# Swapping residues in a nanobody against a Collinsella UTRA domain-containing protein

Target sequence: MARRRGFTPRTECAVCEQIEADDELSDVSGFPAGSLLTHILRVRYADGKAVGTDESYYLAERVPGLTPEVVNRSVYAYLEGELGMRIVTSKRTITVEGVNDADKANLDLAGYNALAVVRGNAFDAEGIMVEYTETRQIPGFFSLYETAIRPTR

Starting nanobody, numbered sequentially like the target: QVQLQESGGGLVQAGGSLRLSCAASGRTSSIYQMGWFRQAPGTEREFVAAIYWTTEKTYYADSVKGRFTISIDKAKNTVYLQMNSLKPEDTAVYYCAARVRGLILSGKYYWGQGTQVTVSS

This is the structural model for those sequences.
């Protein structure tokens, strides 16, 4: 996606740590309280400007080995290629939301007062939620493309 | 809960320097980012600088790059803002801010009470 714009893309991992979900994180994410999670925050850059963030939580027992190096390349390539994980359900909500104080700290807003926000979770083949994410980006760096194919049979 | 206490504000002449401190107390083990915002009368609160706790990566507003430096002392749960080459337009109330786990997706910060910085010409 980032290379489609002709900008020089770069991603920087600002947070990569393991935590236990407290009650508040449990309520927001859907992970049970006490779950051991890998918390990742990445800032995406285009031509030296911070244009988006990706904030993610992964169930640590199912998704080991998440390091800044791995996450800066591609988390899903790691999940499917290295871990052999099958993601069978992915749920996403897409909204346009006003800029908050964290956005002011993380992004070069360039006068925008609203962002594209994608929240989602993903489940493995056993029905276990393995990922909860929130992605935020300035409007010029968000596109949704979809081709709907009616299921056969 | 996290409580934040700023110190180091005051009156300084243009071209001068000040160092702000912000000590965190309470449930400090949940902090993953600290930073500084500022607000002048009649304006919106604006970002100044932030530092992530574990990676120590720093971020600055364009208006302060090269003049301000954010740093931390993890043992004291304290963030500092060294402000050099101060200009009258830096005059504002400076707020310490901390993000904690569990409030991450809401984009919310815990805030200090603010410390006044006044830069006279």
């Amino acid at each position: 996606m980032a290379r489609r714009r002709g900008f020089t893309p770069r991603t920087e991992c600002a947070v990569c740590e393991q935590i236990e979900a407290d009650d508040e994180l449990s309520d927001v994410s859907g992970f049970p309280a006490g779950s051991l999670l890998t918390h990742i925050l990445r800032v995406r850059y285009a031509d030296g400007k911070a244009v988006g963030t990706d904030e993610s939580y992964y169930l640590a027992e199912r998704v080991p080995g998440l390091t800044p190096e791995v996450v800066n390349r591609s988390v899903y390539a790691y999940l499917e290629g290295e871990l052999g994980m099958r993601i069978v359900t992915s749920k996403r909500t897409i909204t346009v939301e006003g800029v908050n104080d964290a956005d002011k700290a993380n992004l070069d807003l360039a006068g925008y007062n609203a962002l594209a926000v994608v929240r989602g979770n993903a489940f493995d083949a056993e029905g276990i939620m393995v990922e909860y994410t929130e992605t935020r980006q300035i409007p010029g760096f968000f596109s949704l493309y979809e081709t709907a194919i009616r299921p056969t049979r | 809960q996290v409580q934040l206490q700023e110190s180091g504000g005051g009156l300084v002449q243009a071209g001068g320097s000040l160092r702000l401190s912000c000590a965190a107390s309470g449930r400090t083990s949940s902090i993953y980012q600290m930073g500084w915002f500022r607000q002048a009368p009649g304006t919106e609160r604006e970002f100044v600088a932030a530092i992530y706790w574990t990676t120590e990566k720093t971020y600055y507003a364009d208006s302060v790059k090269g003049r301000f430096t954010i740093s931390i002392d993890k043992a004291k749960n304290t963030v500092y803002l060294q402000m050099n080459s101060l200009k009258p337009e830096d005059t504002a109330v400076y707020y310490c801010a901390a993000r904690v786990r569990g409030l991450i997706l809401s984009g919310k910060y815990y805030w200090g009470q603010g410390t006044q910085v006044t830069v006279s010409s």

The structures and binding effects described here may be plausible, but they are computed predictions, not measurements.

## Step 1: Q33M + Y109N

In the Q33M + Y109N variant, predicted binding is weaker than in the starting design, which remains the current lead. The binder's Q33, in CDR1, only grazes target A105 and N106, while Y109, in CDR3, rests against target D101 and A102. The variant cannot be placed reliably on the target. Trading a broad ring for a small amide may cost packing, but either swap could be responsible.

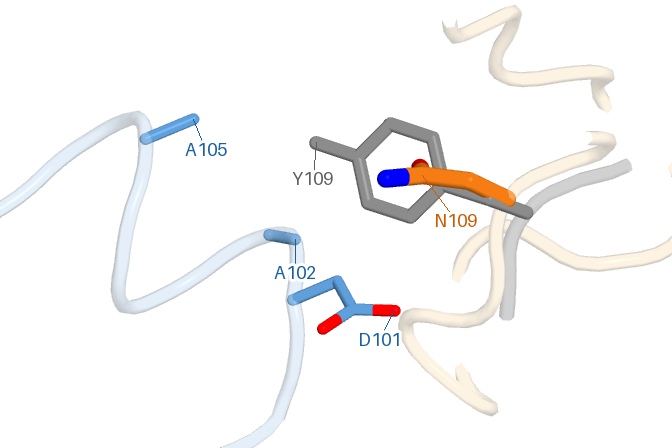
Y109N near target D101, A102 and A105, with the old side chain gray, the new one orange and target residues blue. Dashes in these pictures mark polar contacts in a single prediction; the description keeps to bonds found in a majority of the models.

## Step 2: T54I + L103I

The predicted effect of T54I + L103I on binding, judged against the current lead, is a large reduction. In the lead, CDR2's T54 brushes target E17 and CDR3's L103 lies against target E24. No dependable complex emerges for the variant. Isoleucine removes a hydroxyl at 54 and moves the branch closer to the backbone at 103, either of which might spoil the fit.

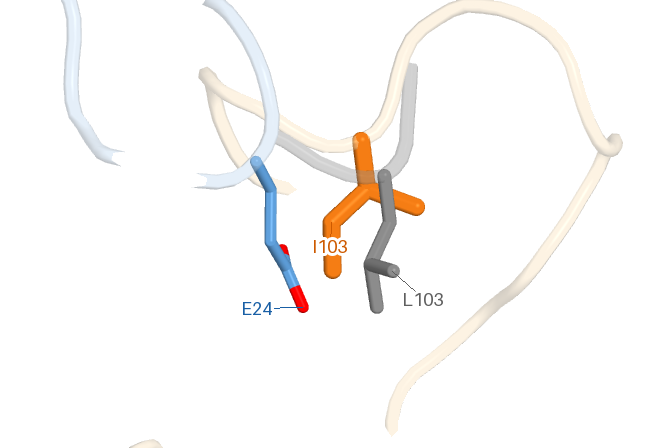
L103I beside target E24.

## Step 3: L103H + Y109L

L103H + Y109L is predicted to render the binder less potent than the current lead. H103 turns packing against target E24 into a hydrogen bond, L109 keeps tyrosine's contacts with target D101 and A102, and the binder's T54 gains a hydrogen bond to target E17. These contacts do not explain the loss, a reminder that extra hydrogen bonds guarantee nothing.

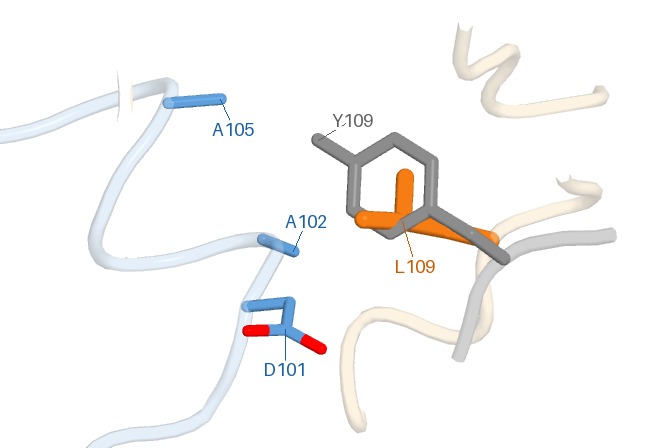
Y109L near target D101, A102 and A105.

## Step 4: I104K + L105V

With I104K + L105V modifying CDR3, the binder's predicted affinity falls. I104 packs against target H39 and Y57, whereas K104 merely skims target E24. L105 reaches target V28, Y57 and Y132, but the shorter valine rests on target E55 instead. The loop probably loses its seat on this largely hydrophobic patch.

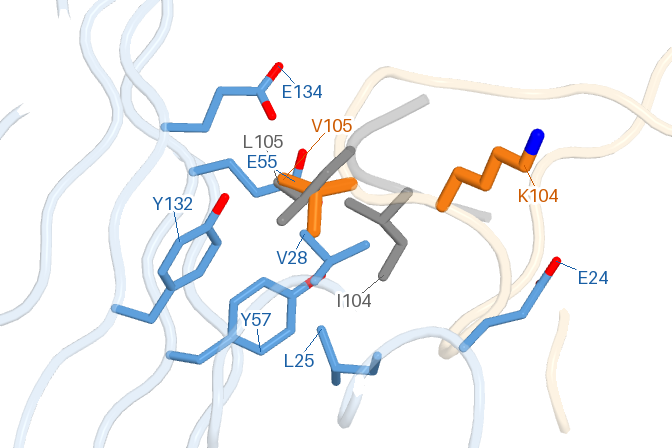
I104K + L105V among target E24, V28, E55, Y57 and Y132.

## Step 5: Y32F + T54S

With Y32F + T54S in place, the binder is predicted to outperform the current lead. In CDR1, F32 keeps tyrosine's packing on target H39 but loses that on V15. S54, like threonine, hardly reaches target E17, and the framework's R45 loses its salt bridge to target D101. The contacts leave the gain unexplained. Both swaps are carried forward.

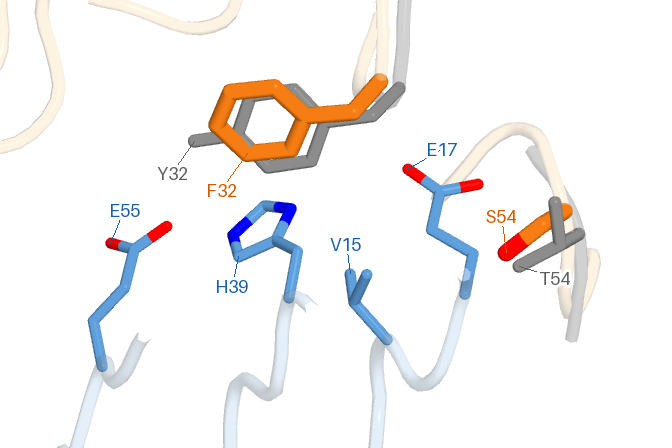
Y32F + T54S near target V15, E17, H39 and E55.

## Step 6: Y52K + R101M

In the Y52K + R101M variant, modelled binding is much weaker than in the current lead. CDR2's Y52 covers target A14, V15 and L41 and hydrogen-bonds to N106. CDR3's R101 forms a salt bridge with target E17 and leans on I19. The variant's position is uncertain, but a charged lysine seems a poor match for the nonpolar surface under Y52, and methionine cannot keep the salt bridge.

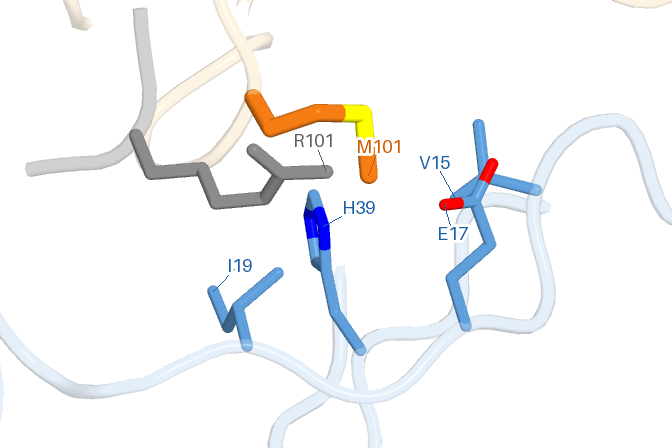
R101M near target V15, E17, I19 and H39.

## Step 7: R101A + G102D

The computed effect of R101A + G102D on binding is roughly neutral, and the current lead stays. A101 still touches target I19 but gives up the salt bridge to E17. Where G102 has only glancing contacts, aspartate presses against target D22, bringing like charges together. The binder's S54 gains a hydrogen bond to the backbone of target C16. The salt bridge appears dispensable here, though gains and losses may be cancelling.

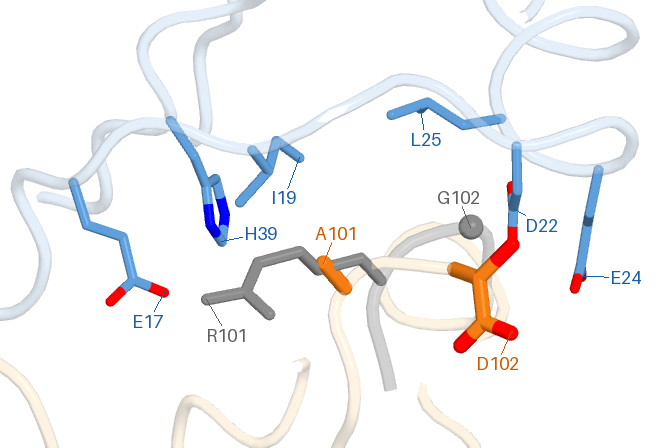
R101A + G102D near target E17, I19, D22 and E24.

## Step 8: F32Y + R101T

F32Y + R101T is expected to leave the binder far less potent than the current lead. The swaps alter F32's contact with target H39 and R101's with target E17 and I19, and no trustworthy arrangement is found. Tyrosine at 32 is compatible with the starting complex, which casts some suspicion on threonine. Since alanine is tolerated in step 7, losing the charge is unlikely to be the whole explanation.

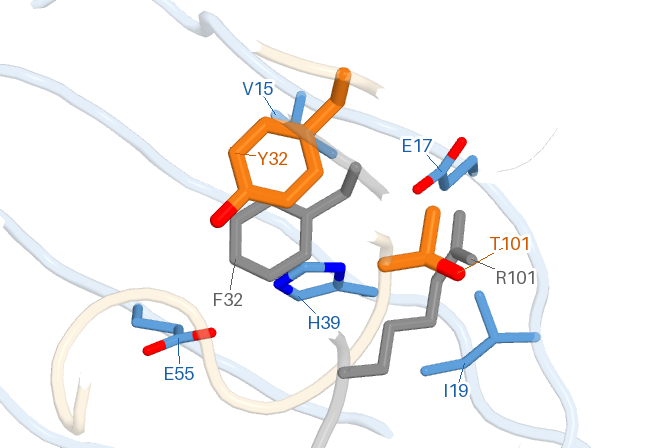
F32Y + R101T near target V15, E17, I19 and H39.

## Step 9: Y52G + L105N

Once Y52G + L105N is introduced, predicted affinity falls sharply. Glycine removes the ring that covers target A14, V15 and L41. Asparagine puts a polar amide where L105 packs against target V28, Y132 and E134. The variant has no well-defined placement, plausibly because CDR2 and CDR3 each lose a hydrophobic anchor.

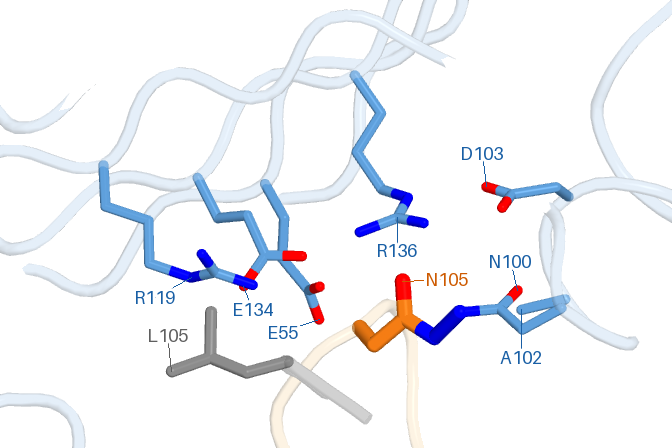
L105N with target E55, R119, E134 and R136 among the residues drawn.

## Step 10: Y52I + Y109I

With Y52I + Y109I in place, the binder underperforms the current lead by a wide predicted margin. Isoleucine cannot reproduce Y52's hydrogen bond to target N106, nor the flat face Y109 offers target D101 and A102. How the variant would sit is unresolved. Hydrophobicity alone seems insufficient at one or both positions.

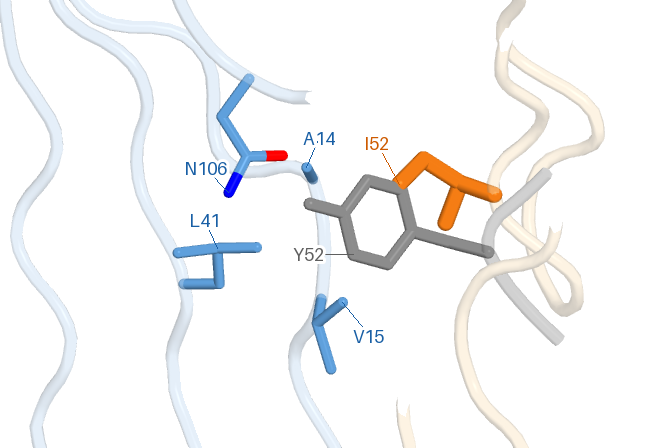
Y52I near target A14, V15, L41 and N106.

## Step 11: K57L + R101H

In the K57L + R101H variant, predicted binding is stronger than in the current lead. CDR2's L57 gives up lysine's salt bridge to target E12 but keeps the packing and adds target A14. H101 replaces the salt bridge to target E17 with a hydrogen bond and nestles against E17, I19 and H39. The binder's R45 also regains its salt bridge to target D101. Closer fit may outweigh charge pairing at the swapped positions. Both swaps join the lead.

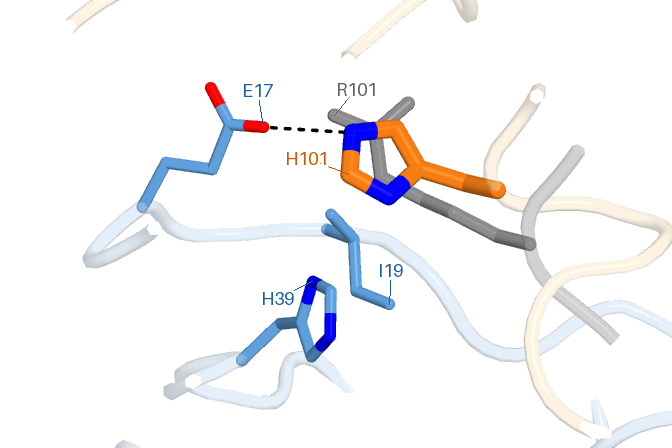
R101H beside target E17, I19 and H39.

## Step 12: H101R + G107V

Judged against the current lead, the modelled effect of H101R + G107V is a steep reduction in binding. Arginine restores the salt bridge to target E17 but loses histidine's packing on E17 and H39. At CDR3 position 107, valine grazes target N100 and A102 much as glycine does, but may restrict the loop's backbone. The binder's Q33 gains a hydrogen bond to target N106, while Y59 loses its own to target E12. Neither swap can be singled out.

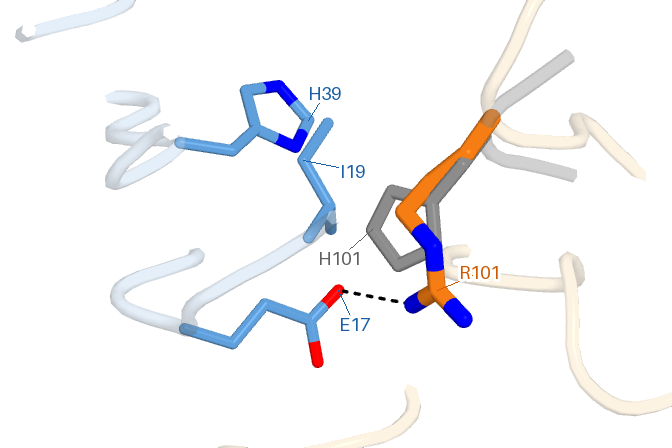
H101R beside target E17, I19 and H39.

## Step 13: F32L + T55V

F32L + T55V is predicted to make the binder less potent than the current lead. F32 packs on target V15 and H39 in this lead, and leucine only brushes them. In CDR2, V55 still touches target A14 but lacks the hydroxyl to hydrogen-bond with its backbone. The binder's Y59 also loses its bond to target E12. These losses apparently outweigh a salt bridge gained between framework D62 and target K49.

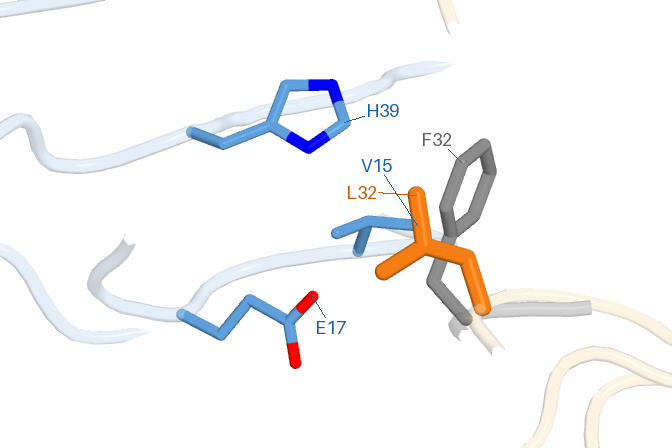
F32L near target V15, E17 and H39.

## Step 14: L105F + G107E

When L105F + G107E modifies the binder, its predicted affinity drops steeply. L105 fits among target L25, V28, Y57 and Y132, whereas F105 leaves that patch and only skims target R119. E107 finds no stable partner, and the binder's H101 stops packing on target E17. The ring may be too bulky, or replacing glycine with an acid near target D101 may displace the loop.

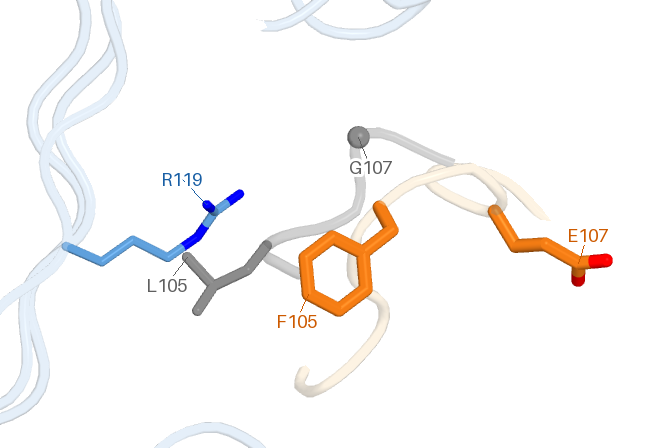
L105F + G107E near target R119, with the old binder laid onto the new pose.

## Step 15: G102S + I104S

With G102S + I104S in place, the binder is predicted to outperform the current lead. S102 turns glycine's faint contact with target D22 into a hydrogen bond. S104 trades isoleucine's packing on target H39, E55 and Y57 for a hydrogen bond to E55. The backbone of the binder's H101 now bonds to target Y57, and L105 adds packing on target E55. Small hydroxyls may let CDR3 settle closer to these acids than the long lysine of step 4 allows. Both swaps are kept.

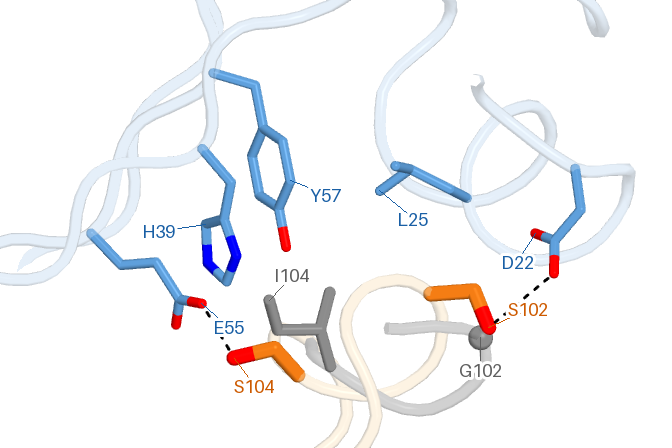
G102S + I104S near target D22, H39, E55 and Y57.

## What the predictions favor

The best design carries Y32F + T54S + K57L + R101H + G102S + I104S. It has a confidently modelled interface and is predicted to bind far better than the starting nanobody.

Final sequence: QVQLQESGGGLVQAGGSLRLSCAASGRTSSIFQMGWFRQAPGTEREFVAAIYWSTELTYYADSVKGRFTISIDKAKNTVYLQMNSLKPEDTAVYYCAARVHSLSLSGKYYWGQGTQVTVSS

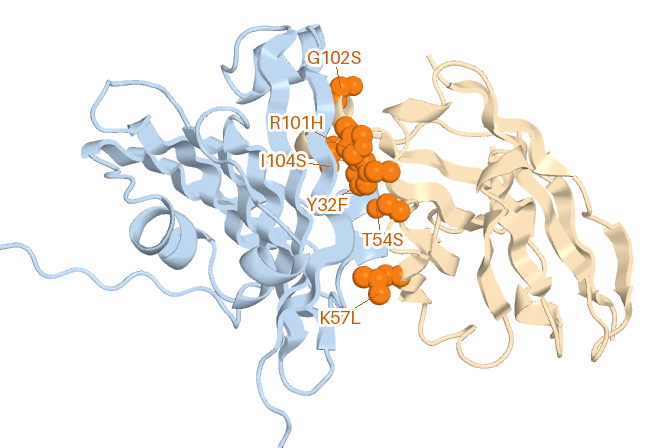
The final complex, with the target pale blue, the binder pale orange and side chains that differ from the start as orange spheres.

Because the swaps come in pairs, preferences at single positions are inferences. The predictions favor aromatic rings at binder positions 32 and 52 over the target's strands around V15, and at 109 against the helix bearing target D101 and A102. Framework residues F37, R45, F47 and W111 also hold that helix. Leucine suits position 105, against target V28, Y57 and Y132, as well as 57 and 103, beside target E12 and E24.

The target's acids seem best met by well-fitted hydrogen-bond donors: the binder's S54 and H101 for E17, S102 for D22, S104 for E55 and Y59 for E12. The hydroxyl of the binder's T55 serves the backbone of target A14.

The predictions discourage replacing the binder's Y52, Y109 or G107, changing the size or polarity of L105, and assuming that a salt bridge will beat a close-fitting neutral side chain.